# Substitutions in a minibinder against a bacterial Fic family protein

The target is a bacterial Fic family protein, possibly one domain of it.

Target sequence: MQVVSGAMGKEKVHFQAPDADLLDGEMKKFIAWFNEEQTMNGVLKAAVAHLWFITIHPFDDGNGRIARAISDLQLSRADASIQRFYSMSAQIRKERSAYYDILEQTQKGSLDITNWIIWFLQCLLSAILASEETLGQV

Starting binder sequence: DDEERRRLLISGLAKGRPAFSPEKVRPVFEELIAVARRRGSDRAADLLRRALEDLQRNEGFLTLARPLRAYMAFTGASPDEAFRALFQ

The predicted pose of the binder on its target:
């Protein structure tokens, strides 16, 4: 329930808790882009989509899991001909400290996301190599 | 301020203009492809190769990086200053 009064307009202007309407607007733009952008390469789109979603941070819990699922979805589109057996989610959890560090550096830095892209690519290669080691030499 | 930086990053992403340096990313792609081949992972090498080929073909997606780099080199501006000057 929301209490609204004309005498409290200034207090409402200064109150800056996360607003459901603001988050809905940011998520609407993200979802529209995610579904409609087709000129960006799928690997690069996965990296950008992950960063964009986790920076919006729309939920109280589970944002990391959802961002990783978004990446896996885009990577399966980029690697369309073969069943995916690697997990970006598992690899990011293995590299959790580095992941949080590069996210913080990117989110608190400039609009240049080059280092995030580089880290994501390195993590992707590590995820693929790790899955191939797990499968062994059959 | 962290919230201001968050809003700037989200706004830049929403305008379809993430800034990154193709000159820095391209050698990393080539290095990772070489690593994948040495480790015997043709799948990883092919995925990264296709991504690198698309990066080179879709220069229009990366047009922000070239103007940003030129502006920064000419003026000495930081990436944030250059982005605001060119794309606000």
């Amino acid at each position: 329930m929301q209490v609204v009064s004309g005498a409290m307009g200034k207090e409402k202007v200064h109150f800056q808790a996360p607003d459901a309407d603001l988050l809905d607007g940011e998520m609407k733009k993200f979802i529209a882009w995610f579904n409609e952008e087709q000129t960006m390469n799928g690997v690069l789109k996965a990296a950008v989509a992950h960063l964009w979603f986790i920076t919006i941070h729309p939920f109280d819990d589970g944002n990391g899991r959802i961002a990783r699922a978004i990446s896996d979805l885009q990577l399966s589109r980029a690697d369309a001909s073969i069943q995916r057996f690697y997990s970006m989610s598992a690899q990011i959890r293995k590299e959790r400290s580095a992941y949080y560090d590069i996210l913080e550096q990117t989110q608190k830095g400039s609009l240049d996301i080059t280092n995030w892209i580089i880290w994501f690519l390195q993590c992707l290669l590590s995820a693929i190599l790790a899955s191939e080691e797990t499968l062994g030499q059959v | 301020d962290d919230e201001e930086r968050r809003r700037l990053l989200i706004s830049g992403l929403a305008k379809g203009r993430p800034a990154f340096s193709p000159e820095k990313v391209r050698p990393v792609f080539e290095e990772l492809i070489a690593v994948a081949r040495r480790r015997g992972s043709d799948r990883a090498a092919d995925l990264l190769r296709r991504a690198l080929e698309d990066l080179q073909r879709n220069e229009g997606f990366l047009t922000l990086a070239r103007p940003l780099r030129a502006y920064m080199a000419f003026t000495g501006a930081s990436p944030d200053e250059a982005f605001r000057a060119l794309f606000q």

All structures and outcomes described here are computed predictions, not laboratory measurements.

## 1. Ser21 to Thr

The starting binder is the first parent sequence. Its loop residue Ser21 hydrogen-bonds through its backbone to target Thr114. What does substituting Thr do?

Result: The variant ranks about the same and is not kept. Thr21 adds a hydrogen bond to target Asp112 without evident benefit, and retains the backbone bond, which probably needs no particular side chain.

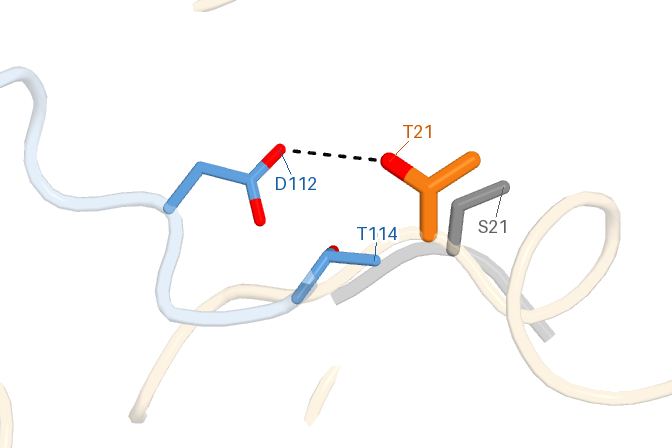
Ser21 to Thr beside target Asp112 and Thr114, with the old side chain gray, the new one orange and target residues blue. Here and below, any dashes link polar atoms that lie close in one sampled model; only those that persist from model to model count as bonds in the text.

## 2. Ala14 to Trp

Ala14, in binder helix 1, rests against target Trp52. How does Trp fare here?

Result: Predicted binding is essentially unchanged, so Ala14 stays. Trp14 touches target Lys29 as well as Trp52, but binder helix 3 loses contact with target Ala78, perhaps cancelling any gain.

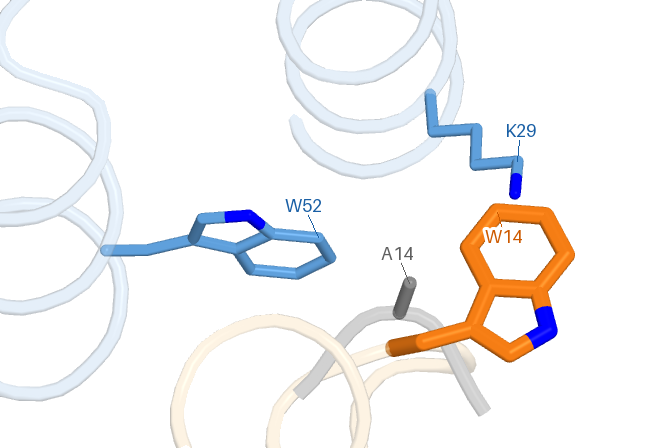
Ala14 to Trp, with target Lys29 and Trp52.

## 3. Leu48 to Tyr

Leu48, in binder helix 3, only grazes target Leu121. What happens with Tyr?

Result: The variant ranks far higher and becomes the parent sequence. Tyr48 lies against target Val43, and the binder shifts, bringing its Phe20 against target Leu44. The longer aromatic side chain probably fits this hydrophobic patch more fully.

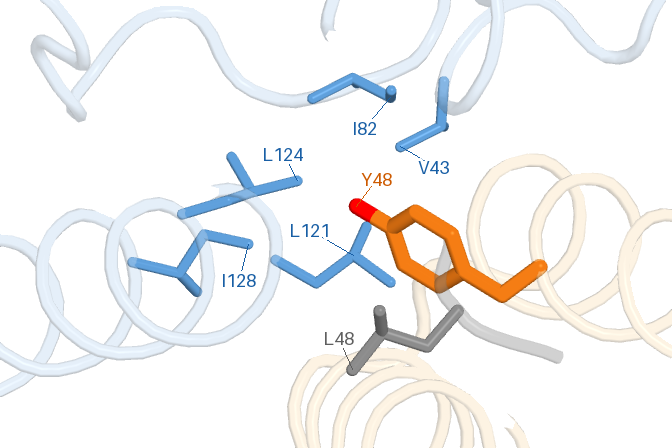
Leu48 to Tyr among target Val43, Ile82, Leu121, Leu124 and Ile128.

## 4. Arg5 to Met, Arg7 to Lys, Arg43 to Pro

Binder Arg5 touches target Lys108 and hydrogen-bonds to the Gly109 backbone. Binder Arg7 forms a salt bridge with target Glu26, while Arg43 brushes target Ser81. What if all three change?

Result: Predicted binding is worse, and the parent sequence stands. Met5 and Lys7 lose those polar bonds, while Pro43 meets target Ile82. The lost bonds or a proline in helix 3 could be responsible.

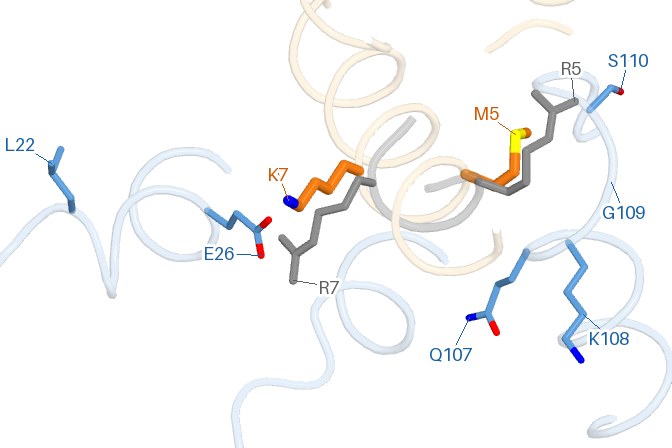
Arg5 to Met and Arg7 to Lys near target Glu26, Lys108 and Gly109.

## 5. Phe20 to Val

The binder's loop residue Phe20 nestles among target Leu44, Ile113, Thr114 and Ile117. How does Val compare?

Result: This variant ranks far lower and is set aside. Val20 reaches only target Ile113, and the binder moves. With the rest of this sequence unchanged, the smaller side chain seems to leave the patch underfilled.

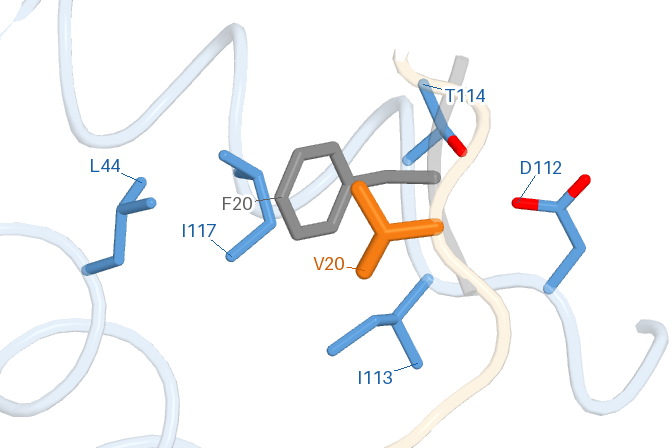
Phe20 to Val, with target Leu44, Ile113, Thr114 and Ile117.

## 6. Leu9 to Val

Leu9, in binder helix 1, contacts target Leu51 and Gln107. What follows from substituting Val?

Result: The substitution is predicted to impair binding, so Leu9 stays. Val9 makes no lasting contact, and the binder repositions. Valine is probably too short here, and is also less suited to helices.

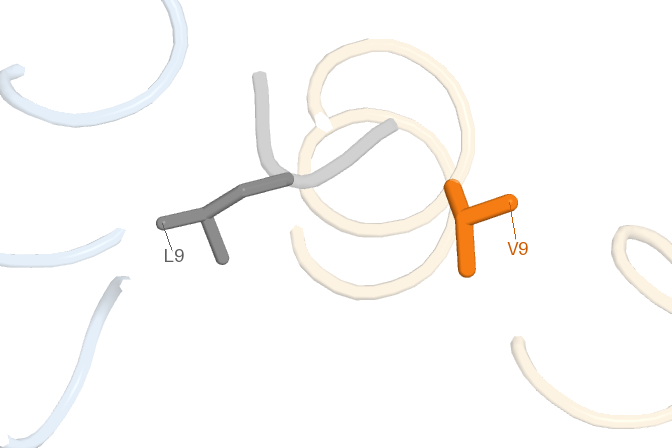
Leu9 to Val, with the old binder overlaid on the new pose and no target residue near enough to draw.

## 7. Ala14 to Leu, Val28 to Ala, Phe83 to Leu

In the parent sequence, Ala14 skims target Lys29 and Trp52, Val28 contacts target Leu121 and Gln122, and Phe83 meets target Asp112. How does this combination rank?

Result: It ranks lower and is dropped. In a shifted pose, Leu14 presses against target Lys29 and Trp52, Ala28 meets target Ile118, and Leu83 meets target Leu111. Binder Asp2 loses its salt bridge to target Lys108. This variant alone cannot apportion the blame.

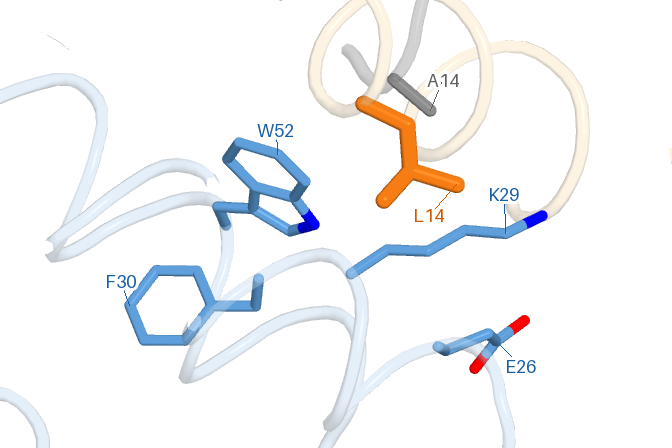
Ala14 to Leu near target Glu26, Lys29, Phe30 and Trp52.

## 8. Lys24 to Met

Lys24, in binder helix 2, leans on target Thr114. What does uncharged Met do there?

Result: The variant is predicted to bind far worse, and Lys24 is retained. Met24 touches target Thr114 and Ile118, but binder Ala19 loses its backbone hydrogen bond to target Leu111, and Phe20 leaves target Leu44. Disturbing this binder loop may outweigh the added hydrophobic contact.

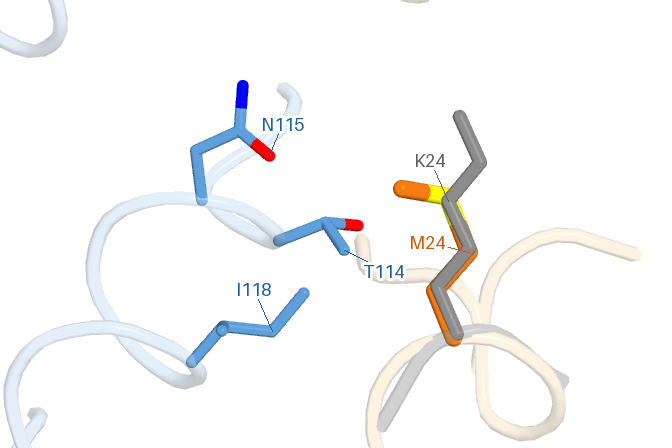
Lys24 to Met beside target Thr114, Asn115 and Ile118.

## 9. Ala14 to Leu

Binder Ala14 lies just within reach of target Lys29 and Trp52. What is the effect of Leu alone?

Result: The variant ranks far lower and is not kept. Leu14 contacts both residues, but the binder shifts, its Ala19 losing the bond to target Leu111 and its Val28 leaving target Leu121 and Gln122. Since Trp is tolerated in the starting binder, shape or sequence context seems likelier to matter than size.

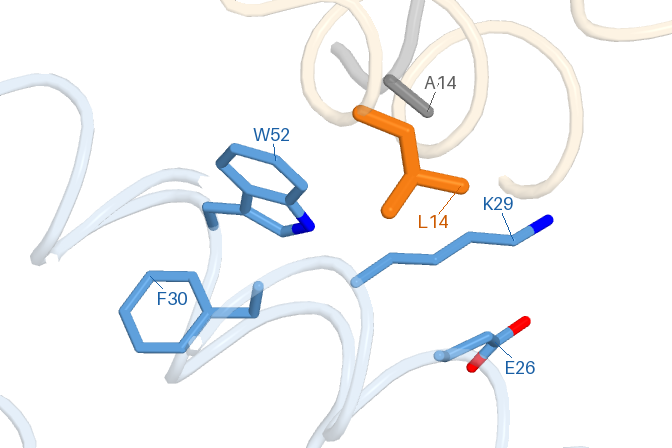
Ala14 to Leu, with target Glu26, Lys29, Phe30 and Trp52.

## 10. Arg5 to His

Arg5, in binder helix 1, lies along target Lys108 and hydrogen-bonds to the backbone of target Gly109. How does His perform?

Result: Worse binding is predicted, so Arg5 remains. His5 only brushes this target loop, probably lacking the reach to donate the same hydrogen bond.

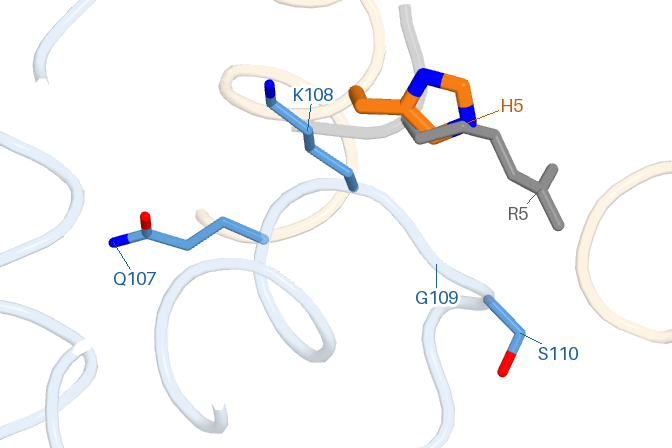
Arg5 to His beside target Gln107, Lys108, Gly109 and Ser110.

## 11. Gly12 to Tyr, Arg38 to His, Phe61 to Ile

On the binder, Gly12 grazes target Leu111, Arg38 in helix 2 forms a salt bridge with target Glu132, and loop residue Phe61 has no consistent partner. What do these substitutions do together?

Result: They are predicted to impair binding and are discarded. Tyr12 settles against target Leu111, while His38 and Ile61 hold no contact. The lost salt bridge is a plausible cause, though it is not tested separately.

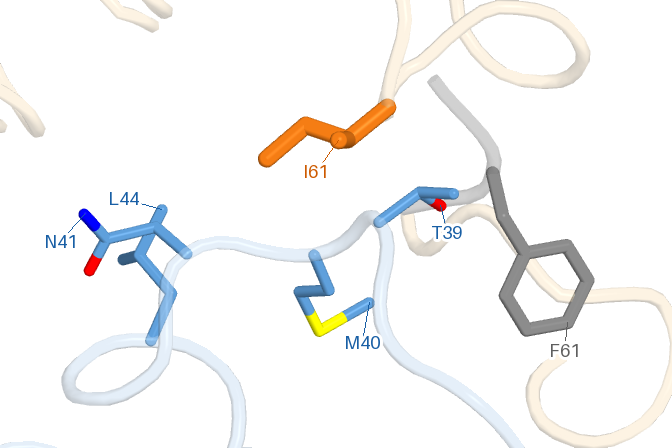
Phe61 to Ile near target Thr39, Met40, Asn41 and Leu44, with the old binder overlaid on the new pose.

## 12. Ile10 to Arg, Ala51 to Gln, Asn58 to His

Binder Ile10 sits against target Glu26, Thr55 and Ile56. Binder Ala51 touches target Asn41, and Asn58, in a binder loop, has no regular contact. How does replacing them affect the ranking?

Result: The variant falls far below the parent sequence, which stays. Arg10 forms a salt bridge with target Glu26, Gln51 hydrogen-bonds to the target backbone at Val43 and Leu44, and His58 remains unengaged. The binder shifts and loses bonds from its Arg6 and Ala19, which the new polar contacts apparently cannot offset.

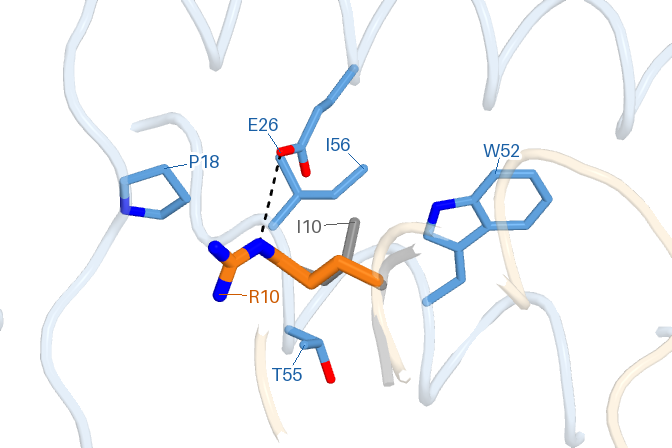
Ile10 to Arg among target Glu26, Trp52, Thr55 and Ile56.

## 13. Gly12 to Ala, Phe20 to Val, Pro79 to Asn

Binder Gly12 lightly touches target Leu111, and Phe20 contacts target Leu44, Ile113, Thr114 and Ile117. Pro79, in binder helix 5, has no stable contact. What comes of changing all three?

Result: The variant is predicted to bind better and becomes the parent sequence. Val20 contacts target Ile113 and Ile117, Asn79 grazes target Asp112, and Ala12 has no steady partner. Because Val20 alone ranks far lower, one or both companions appear to compensate. The contacts do not show how, although Ala may stabilize helix 1.

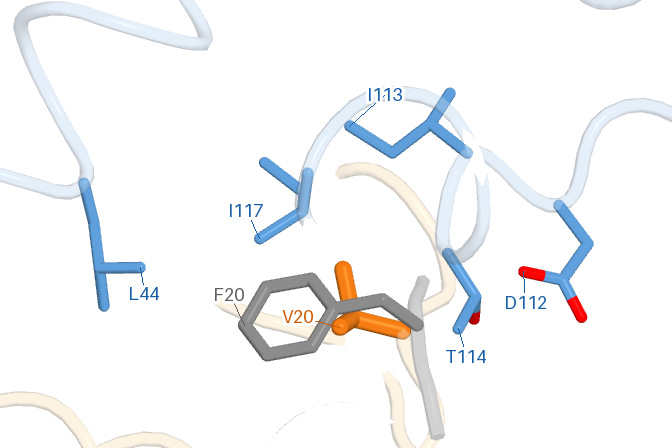
Phe20 to Val near target Leu44, Ile113, Thr114 and Ile117.

## 14. Arg39 to Leu, Ala51 to Leu, Leu55 to Asp

Binder Arg39 touches target Ile128 and forms a salt bridge with target Glu132. In binder helix 3, Ala51 meets target Asn41 and Leu44, and Leu55 also meets Leu44. How does this set fare?

Result: It ranks far lower and is rejected. Leu39 still touches target Glu132, Leu51 contacts target Asn41 and Val43, and Asp55 meets Asn41. The binder shifts, and its Arg38 also loses its salt bridge to Glu132. Lost charge pairing and lost hydrophobic cover for target Leu44 may both contribute.

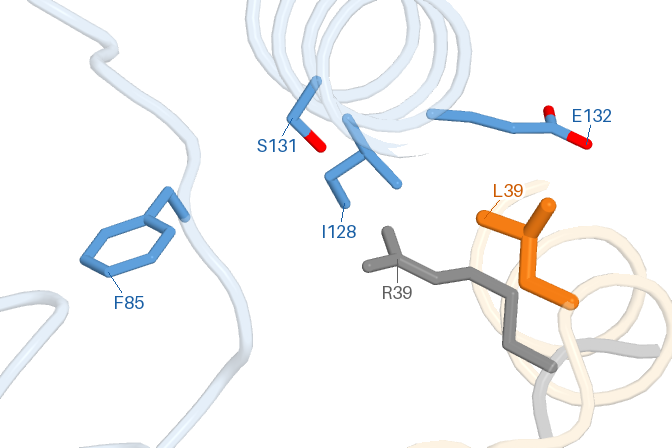
Arg39 to Leu, with target Phe85, Ile128, Ser131 and Glu132.

## 15. Arg6 to Trp, Leu13 to Tyr, Ala14 to Met

Binder Arg6 forms a salt bridge with target Glu26 and hydrogen-bonds to the target backbone at Thr55 and Ile56. Binder Leu13 and Ala14 contact target Trp52, with Leu13 also reaching target Leu51. What happens with larger residues?

Result: Binding is predicted to worsen, leaving the parent sequence in place. In an altered pose, Trp6 keeps the Thr55 bond but cannot form a salt bridge, Tyr13 turns to target Leu111, and Met14 stays on Trp52. The losses at positions 6 and 13 are both possible causes.

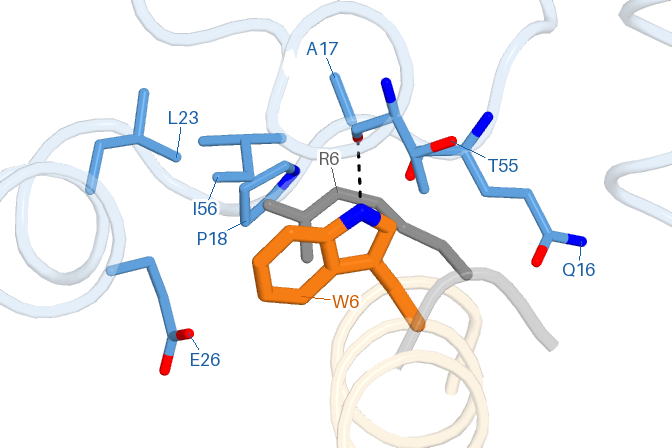
Arg6 to Trp among target Pro18, Glu26, Thr55 and Ile56.

## 16. Arg6 to Gly

Arg6 ties binder helix 1 to target Glu26, Thr55 and Ile56. What does Gly do in its place?

Result: The variant ranks lower, so Arg6 is kept. Gly6 scarcely reaches target Thr55 and Gln107, and the binder shifts. Lost polar bonds probably explain this, perhaps along with a more flexible helix.

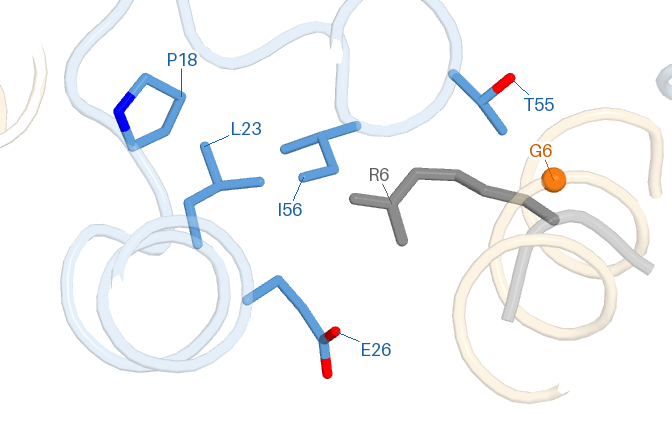
Arg6 to Gly near target Glu26, Thr55 and Ile56.

## 17. Leu64 to Asn

Leu64, in a binder loop, makes no persistent target contact. How does polar Asn compare?

Result: The two rank about level, and the parent sequence is unchanged. Asn64 is likewise unengaged, suggesting that this position contributes little to the interface.

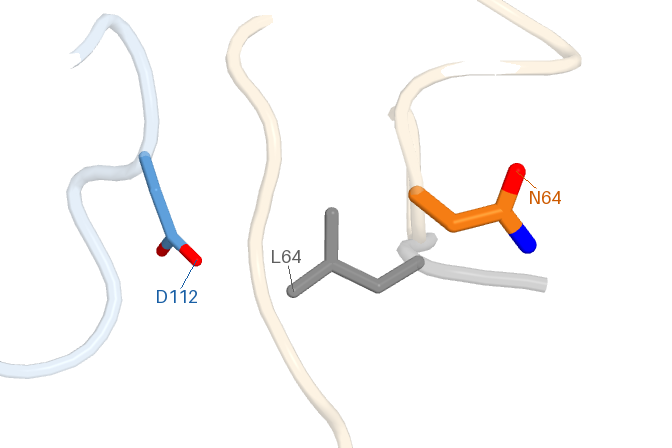
Leu64 to Asn, with target Asp112.

## 18. Asp2 to Glu, Leu32 to Met, Tyr48 to Leu

Binder Asp2 forms a salt bridge with target Lys108, Leu32 contacts target Leu121, Leu124 and Leu125, and binder Tyr48 rests on target Val43. What is the joint effect of replacing them?

Result: The variant is predicted to bind far worse and is not adopted. Glu2 loses the salt bridge, Met32 trades target Leu124 for Gln122, and Leu48 contacts target Leu121 and Leu125 instead of Val43. Variant 3 suggests that losing Tyr48 matters, though the other substitutions may contribute.

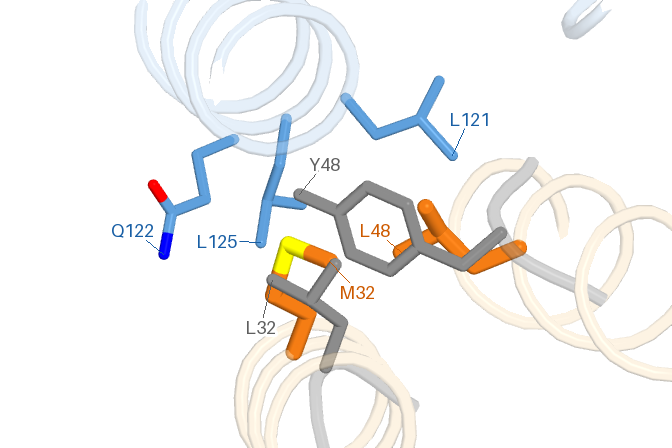
Leu32 to Met and Tyr48 to Leu near target Leu121, Gln122 and Leu125, with the old binder overlaid on the new pose.

## The best design and what the target wants

Variant 13 is the best overall, ranking far higher than the start, with a confidently predicted interface. It carries Gly12 to Ala, Phe20 to Val, Leu48 to Tyr and Pro79 to Asn.

Final sequence: DDEERRRLLISALAKGRPAVSPEKVRPVFEELIAVARRRGSDRAADLYRRALEDLQRNEGFLTLARPLRAYMAFTGASNDEAFRALFQ

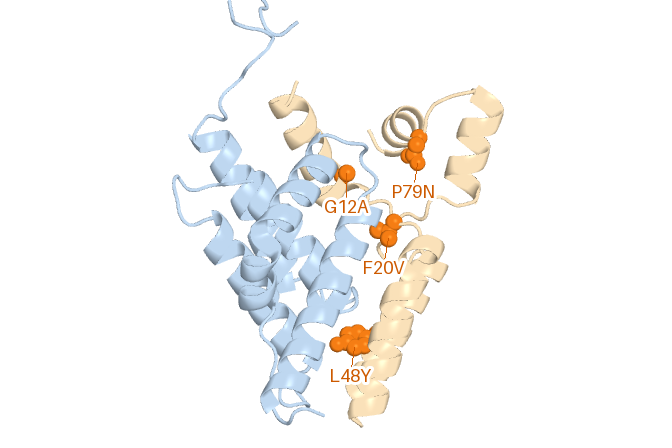
The final complex, with the target pale blue, the binder pale orange and side chains that differ from the start as orange spheres.

In binder helix 1, the predictions favor long, positively charged hydrogen-bond donors: Arg5 for the backbone of target Gly109, and Arg6 for target Glu26 and the Thr55 and Ile56 backbone. Beside them, they favor Leu over the shorter Val at position 9. In helix 3, Tyr48 against target Val43 gives the clearest predicted gain.

Less direct evidence, from combined substitutions, supports hydrophobic binder residues at 10 and 13 for the target helix spanning Leu51 to Ile56, at 28 and 32 around target Leu121, and at 55 for target Leu44. It similarly supports a small residue at 51, and Arg at 38 and 39 opposite target Glu132.

The models also favor keeping binder loop residues 19 to 21 against target Ile113 and Thr114, with a hydrophobic side chain at 20. Val is favored there only in the variant that also carries Ala12 and Asn79. The predictions argue against Leu at 14, Met at 24, and adding local contacts at the expense of the backbone hydrogen bonds and hydrophobic fit elsewhere.